# Side-chain edits in a minibinder against Stage V sporulation protein S

A phenylalanine on a β-strand lay at the centre of the modelled binding site on bacterial Stage V sporulation protein S. Around it, strands and a neighbouring helix formed a nonpolar patch with a charged rim. The binder was a helical protein of 76 residues.

Target sequence: MNVLKIASTSEASAAAGAVANTFREVGMAELQAIGPKAVNQAVKSIAIARGYLASSGVDLFFTPAFVDVELNEETRTGIRFTVRSRTPALVLRPRHKGGEPPPPRETHAAQAEEWKDI

Starting binder sequence: MEEEKEKEMLKLLAIALANVAEDGEIDEADTVRGLLRNLREFRAYFIENYGKEPEYMEVFNEAEKIIIERLEELEQ

All structures and binding outcomes described here were computed, not measured. Each variant was built on and compared with the incumbent, the best design up to that point.

## The first binder helix and its adjoining loop

The edit E25K reversed the charge of binder Glu25, a loop residue that formed a salt bridge with target Lys44. Predicted affinity fell sharply, and the starting design remained the incumbent. Lys25 still lay against Lys44, but the bridge was gone, as was the contact between binder Ala16 and target Asn40. Replacing an attraction with a repulsion probably caused the loss.

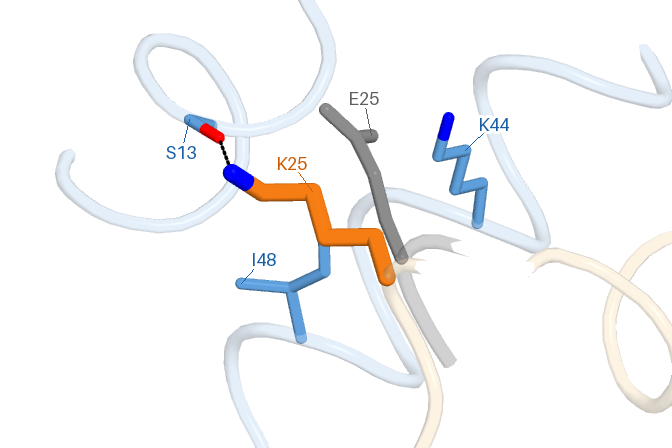
E25K near target Ser13, Lys44 and Ile48, with the old side chain gray, the new one orange and target residues blue. Here and below, any dashes link polar atoms that lie close in one sampled model; the description keeps to bonds found in a majority of the models.

M9V shortened binder Met9, which reached from the first helix to target Pro64, Phe66 and Ile79. The edit was of interest because it hardly moved predicted binding; it was not kept. Val9 gave up Pro64 but retained Phe66 and Ile79, which suggested that a smaller nonpolar side chain sufficed.

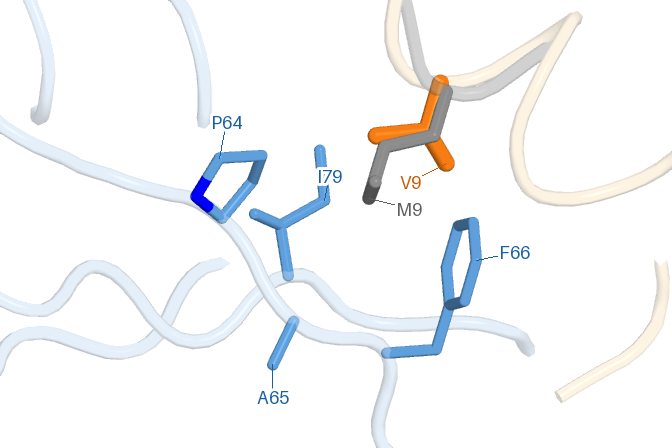
M9V with target Pro64, Ala65, Phe66 and Ile79.

N19H/V20T changed binder Asn19, which only grazed target Asn40, and binder Val20, which rested on target Val43 and Lys44. Taken together, the edits appeared to disfavor binding in the model and were dropped. Both new residues made much the same contacts as the old. Threonine may have placed a hydroxyl where a methyl suited the surface better, although the histidine could also have contributed.

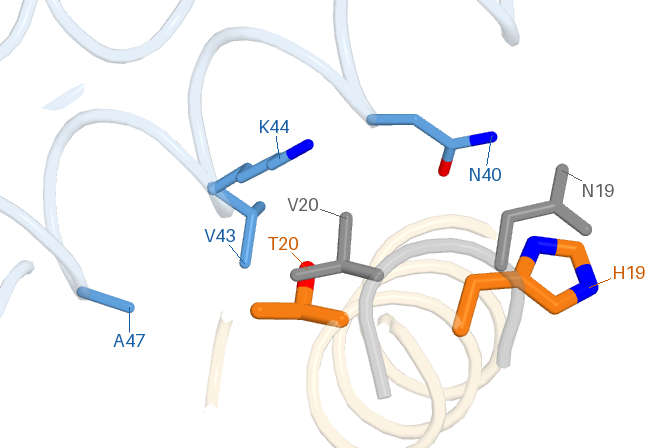
N19H/V20T beside target Asn40, Val43, Lys44 and Ala47.

A16R/L17R placed arginines at binder Ala16, which touched target Asn40 and Val43, and binder Leu17, which touched the target's central Phe62. After these edits, the binder was expected to bind far more loosely, and the incumbent stood. The variant could not be placed reliably on the target. Long, charged side chains were probably hard to bury in this largely nonpolar region, but neither edit was tested alone.

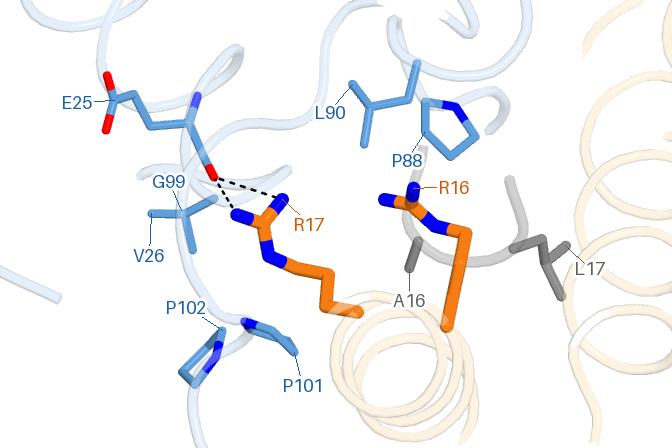
A16R/L17R with the old binder laid onto the new pose, showing target Glu25, Val26, Pro88, Leu90, Gly99, Pro101 and Pro102.

## The second binder helix and the amino terminus

R37W/R40Y replaced binder Arg37, which formed a salt bridge with target Asp59, lay against Arg86 and sat near Arg105, and binder Arg40, which had no lasting contact. Predicted affinity held steady, and the pair was not adopted. The pose shifted, Trp37 only brushed Arg86, Tyr40 found no partner, and binder Asp30 lost its bridge to target Arg50. Relief from repulsion between arginines may have offset the lost bridges.

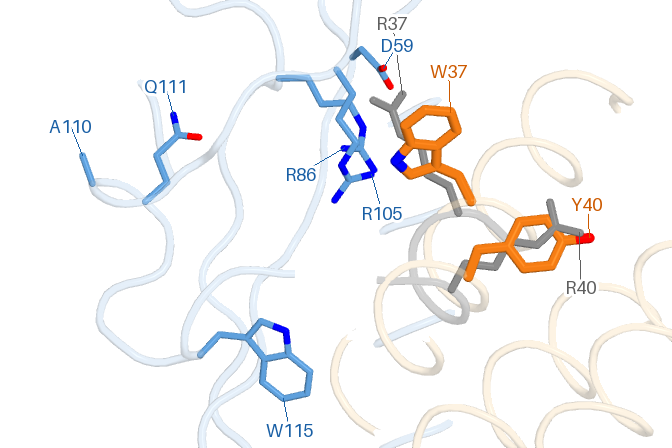
R37W/R40Y with target Asp59, Arg86, Arg105, Ala110, Gln111 and Trp115.

R33H/R40H exchanged binder Arg33 and Arg40, neither of which consistently met the target. The pair was informative in that it left computed binding about the same, so the incumbent stayed. The histidines were equally unengaged, as might be expected of positions outside the interface.

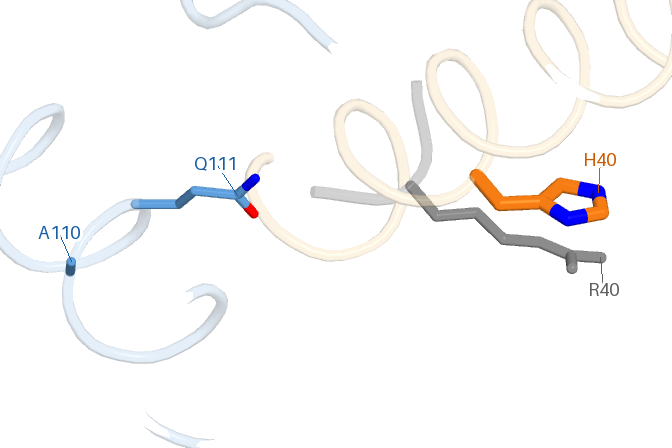
R40H with target Ala110 and Gln111.

M1S/Y45R altered binder Met1 at the amino terminus and Tyr45 in the second helix, both without a stable target contact. As a pair, the edits appeared to favor binding in the prediction, and the variant became the incumbent. Neither Ser1 nor Arg45 engaged the target steadily, so the contacts did not explain the gain.

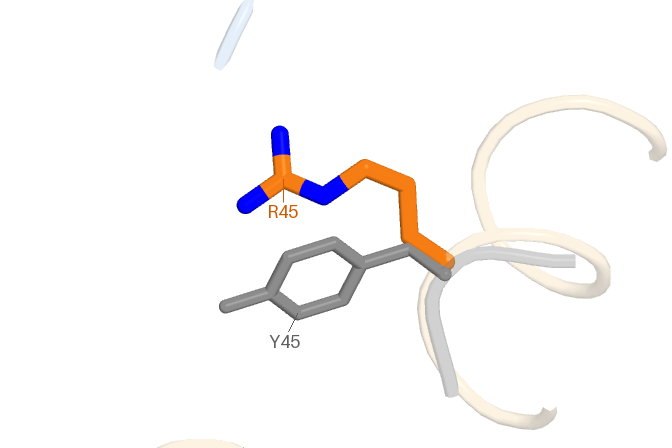
Y45R, with no target residue close enough to be drawn.

## The nonpolar patch and its borders

A16Q lengthened binder Ala16, which in the new incumbent touched target Asn40. After this edit, the binder was predicted to bind much as before, and alanine was retained. Gln16 formed hydrogen bonds to Asn40 and the backbone of target Pro36, and binder Leu35 met target Ala47. However, binder Leu12 left target Pro36 and Val39, so lost packing may have cancelled the gains.

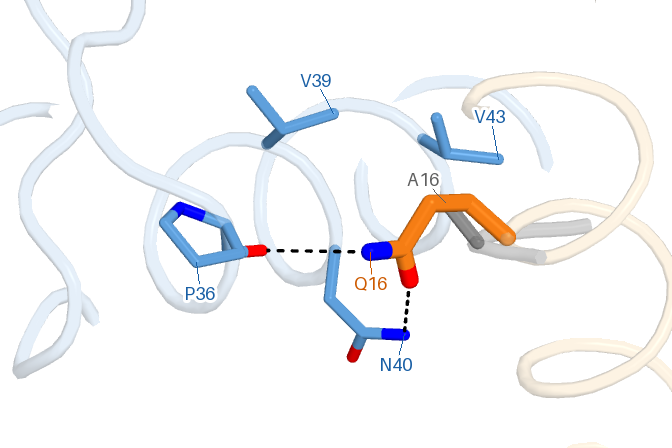
A16Q among target Pro36, Val39, Asn40 and Val43.

M9V/V20H modified binder Met9, then against target Pro64, Ala65, Phe66 and Ile79, and binder Val20, against target Val43 and Lys44. Computed affinity dropped steeply, and the variant was discarded. No dependable pose emerged. Because M9V alone had been tolerated in the starting design, the likelier cause was the larger, more polar histidine facing the target helix.

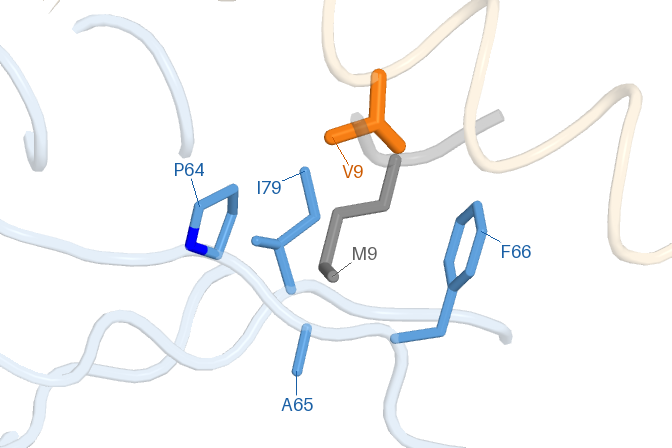
M9V of the M9V/V20H variant, beside target Pro64, Ala65, Phe66 and Ile79.

L13F/D30E enlarged binder Leu13, seated among target Phe62, Pro64, Ile79 and Phe81, and binder Asp30, which held target Arg50 through a salt bridge and a backbone hydrogen bond. The pair merited attention because it severely impaired predicted binding; it was not kept. Phe13 additionally reached target Val39 and Val43, while binder Leu17 lost Val43. Glu30 kept the bridge but not the hydrogen bond. The aromatic ring may have crowded a well-filled site, although this variant did not separate the edits.

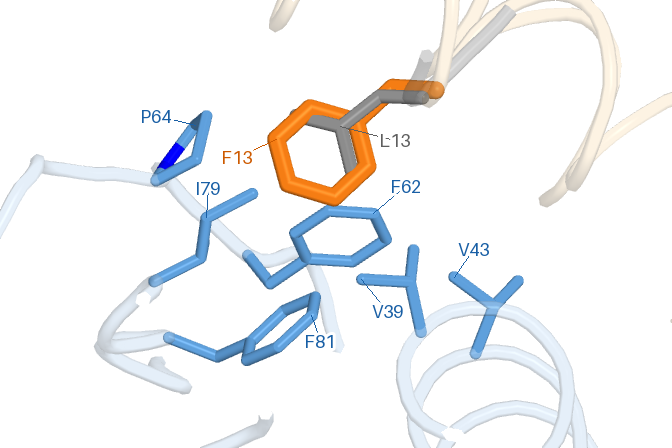
L13F among target Val39, Val43, Phe62, Pro64, Ile79 and Phe81.

E6A/D23S removed the charges of binder Glu6, which skimmed target Phe66, and binder Asp23, a loop residue bridged to target Lys44. In combination, the edits appeared to weaken modelled binding and were set aside. Ala6 settled against target Phe66 and Ile118, and binder Ile26 reached target Ala47, but Ser23 let go of Lys44. Binder Met9 also lost target Ala65, and binder Asp30 its bridge to Arg50. Loss of an acid beside Lys44 was a plausible cause, in keeping with E25K.

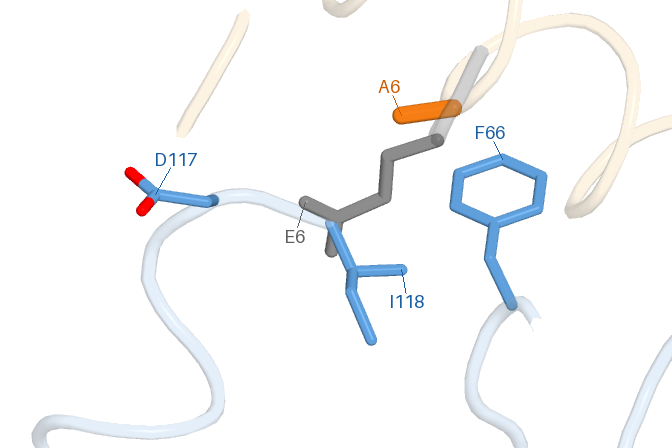
E6A near target Phe66, Asp117 and Ile118.

## The second binder helix along target Arg50 and Phe62

G34A added a methyl group to binder Gly34, which made only marginal contact with target Arg50. After the edit, the binder was expected to bind more tightly, and this variant became the incumbent. Ala34 rested against Arg50, and binder Arg45 gained a hydrogen bond to the backbone of target Pro64, although binder Asp30 lost its salt bridge. The methyl probably improved packing, and alanine's greater preference for helices may also have helped.

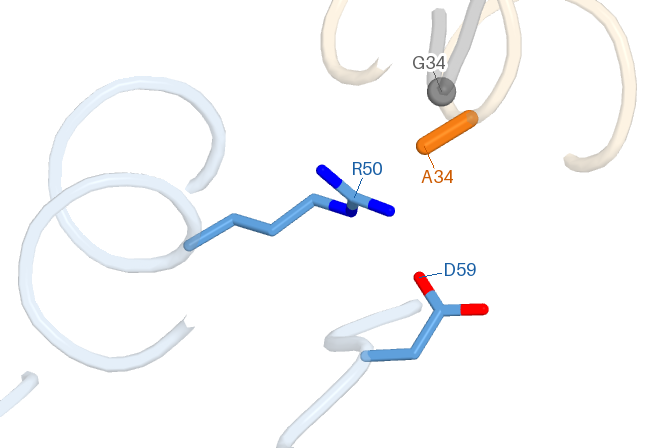
G34A with target Arg50 and Asp59.

N38Q/F42L changed binder Asn38, which lay on target Phe62 and hydrogen-bonded to its backbone, and binder Phe42, which covered target Phe62 and Pro64. Predicted affinity rose, and both edits were carried forward. Gln38 and Leu42 preserved those contacts. Elsewhere, binder Lys5 and Asp30 gained bridges to target Asp68 and Arg50, respectively, binder Glu6 met target Phe66, and binder Thr31 left target Ala47. The pair may have let the helices seat better, but neither edit could be credited alone.

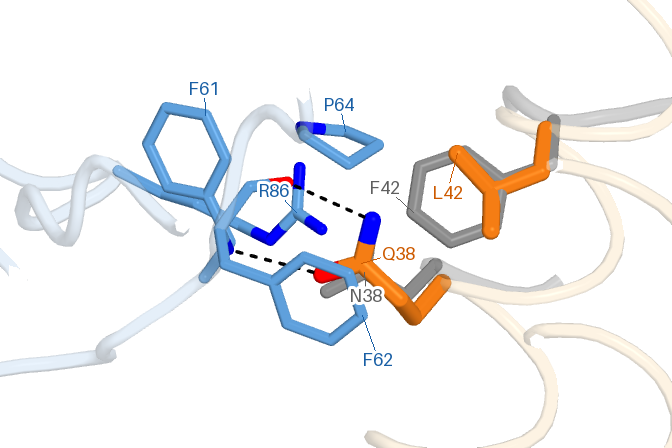
N38Q/F42L against target Phe61, Phe62, Pro64 and Arg86.

## The charged rim and the outer binder surface

K5E reversed the charge of binder Lys5, which lay on target Phe66 and paired with Asp68. The edit was instructive because predicted binding barely changed; lysine was retained. Glu5 still touched Phe66, now with a like charge nearby in Asp68. That salt bridge probably contributed little, perhaps because water screened it at the rim.

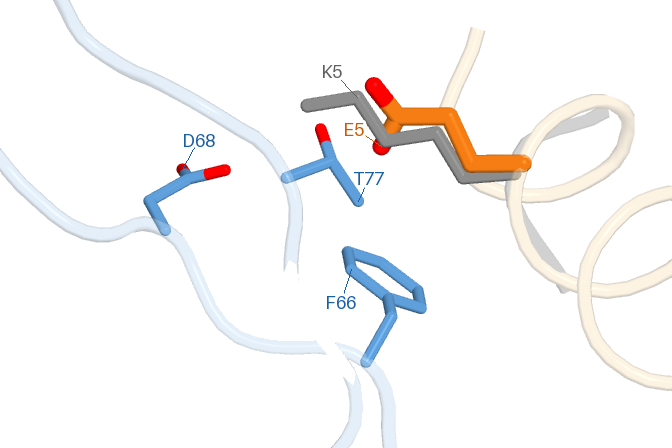
K5E near target Phe66, Asp68 and Thr77.

E25D shortened binder Glu25, a salt-bridge partner of target Lys44. Taken on its own, the edit appeared neutral for computed binding and was not adopted. Asp25 maintained both the packing and the bridge. Together with E25K, this suggested that charge mattered more than length here.

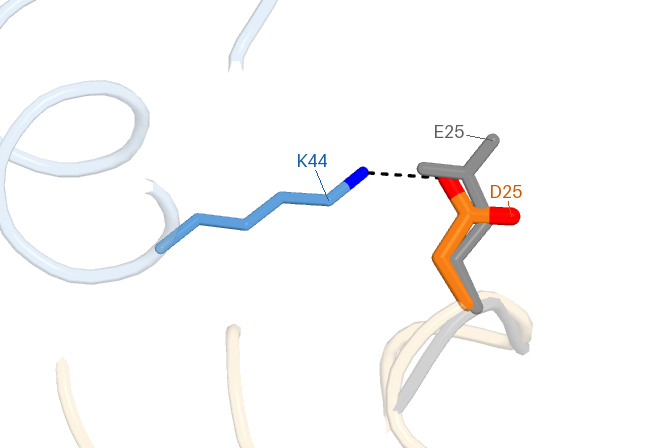
E25D beside target Lys44.

A44S/N61D altered binder Ala44 in the second helix and Asn61 in the third, neither in sustained contact with the target. After these edits, the binder was expected to bind as before, and the incumbent was unchanged. Ser44 and Asp61 also stayed clear of the interface, which probably explained the tolerance.

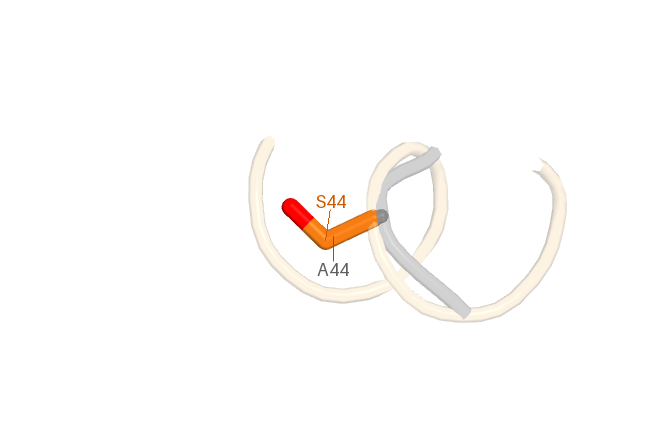
A44S, with no target residue near enough to be shown.

D30E/K65N modified binder Asp30, bridged to target Arg50, and binder Lys65, a third-helix residue with no regular partner on the target. Predicted affinity stayed about level, and the edits were not kept. Glu30 only grazed Arg50, and Asn65 remained unengaged. Binder Thr31 regained target Ala47, while binder Arg37 no longer rested on target Arg86. Tolerance of Glu30 pointed to L13F as the likelier cause of the L13F/D30E loss, although the backgrounds differed.

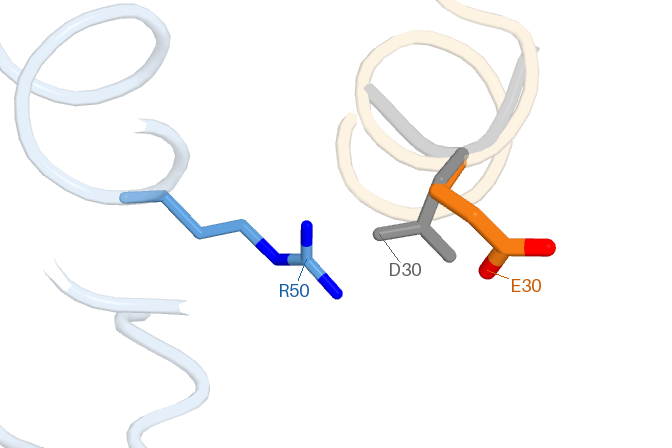
D30E beside target Arg50.

## The interface as a whole

The best design carried M1S/G34A/N38Q/F42L/Y45R. It was predicted to bind far better than the starting design, and its interface was modelled with confidence.

Final binder sequence: SEEEKEKEMLKLLAIALANVAEDGEIDEADTVRALLRQLRELRARFIENYGKEPEYMEVFNEAEKIIIERLEELEQ

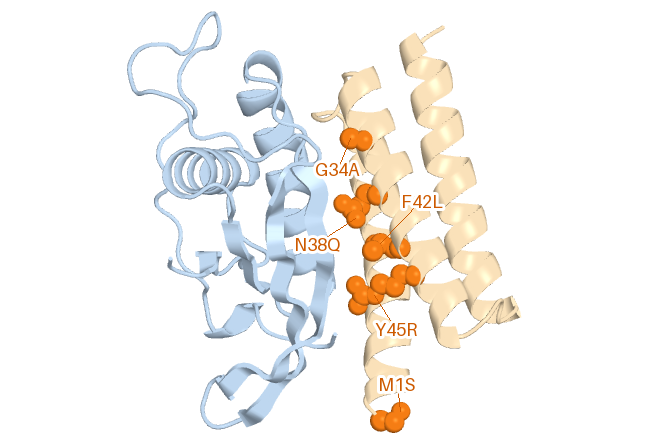
The final complex, with the target pale blue, the binder pale orange and the side chains that differ from the start as orange spheres.

The predictions favored a first helix with aliphatic side chains at binder positions 9, 12, 13, 17 and 20, covering the target patch around Val39, Val43, Phe62, Pro64, Phe66 and Ile79. They also favored acids at loop positions 23 and 25 beside target Lys44, with either length accepted at 25. On the second helix, they preferred Ala34 against target Arg50, and Gln38 together with Leu42 over target Phe62. Ser1 and Arg45 helped as a pair, for reasons that remained unclear.

The salt bridges from binder positions 5, 30 and 37 seemed dispensable, and additional contacts did not reliably improve predicted binding. The clearest feature to avoid was a positive charge at position 25, facing target Lys44. Evidence from paired edits also argued against arginines at 16 and 17, an aromatic ring at 13, polar side chains at 20 and loss of the acid at 23.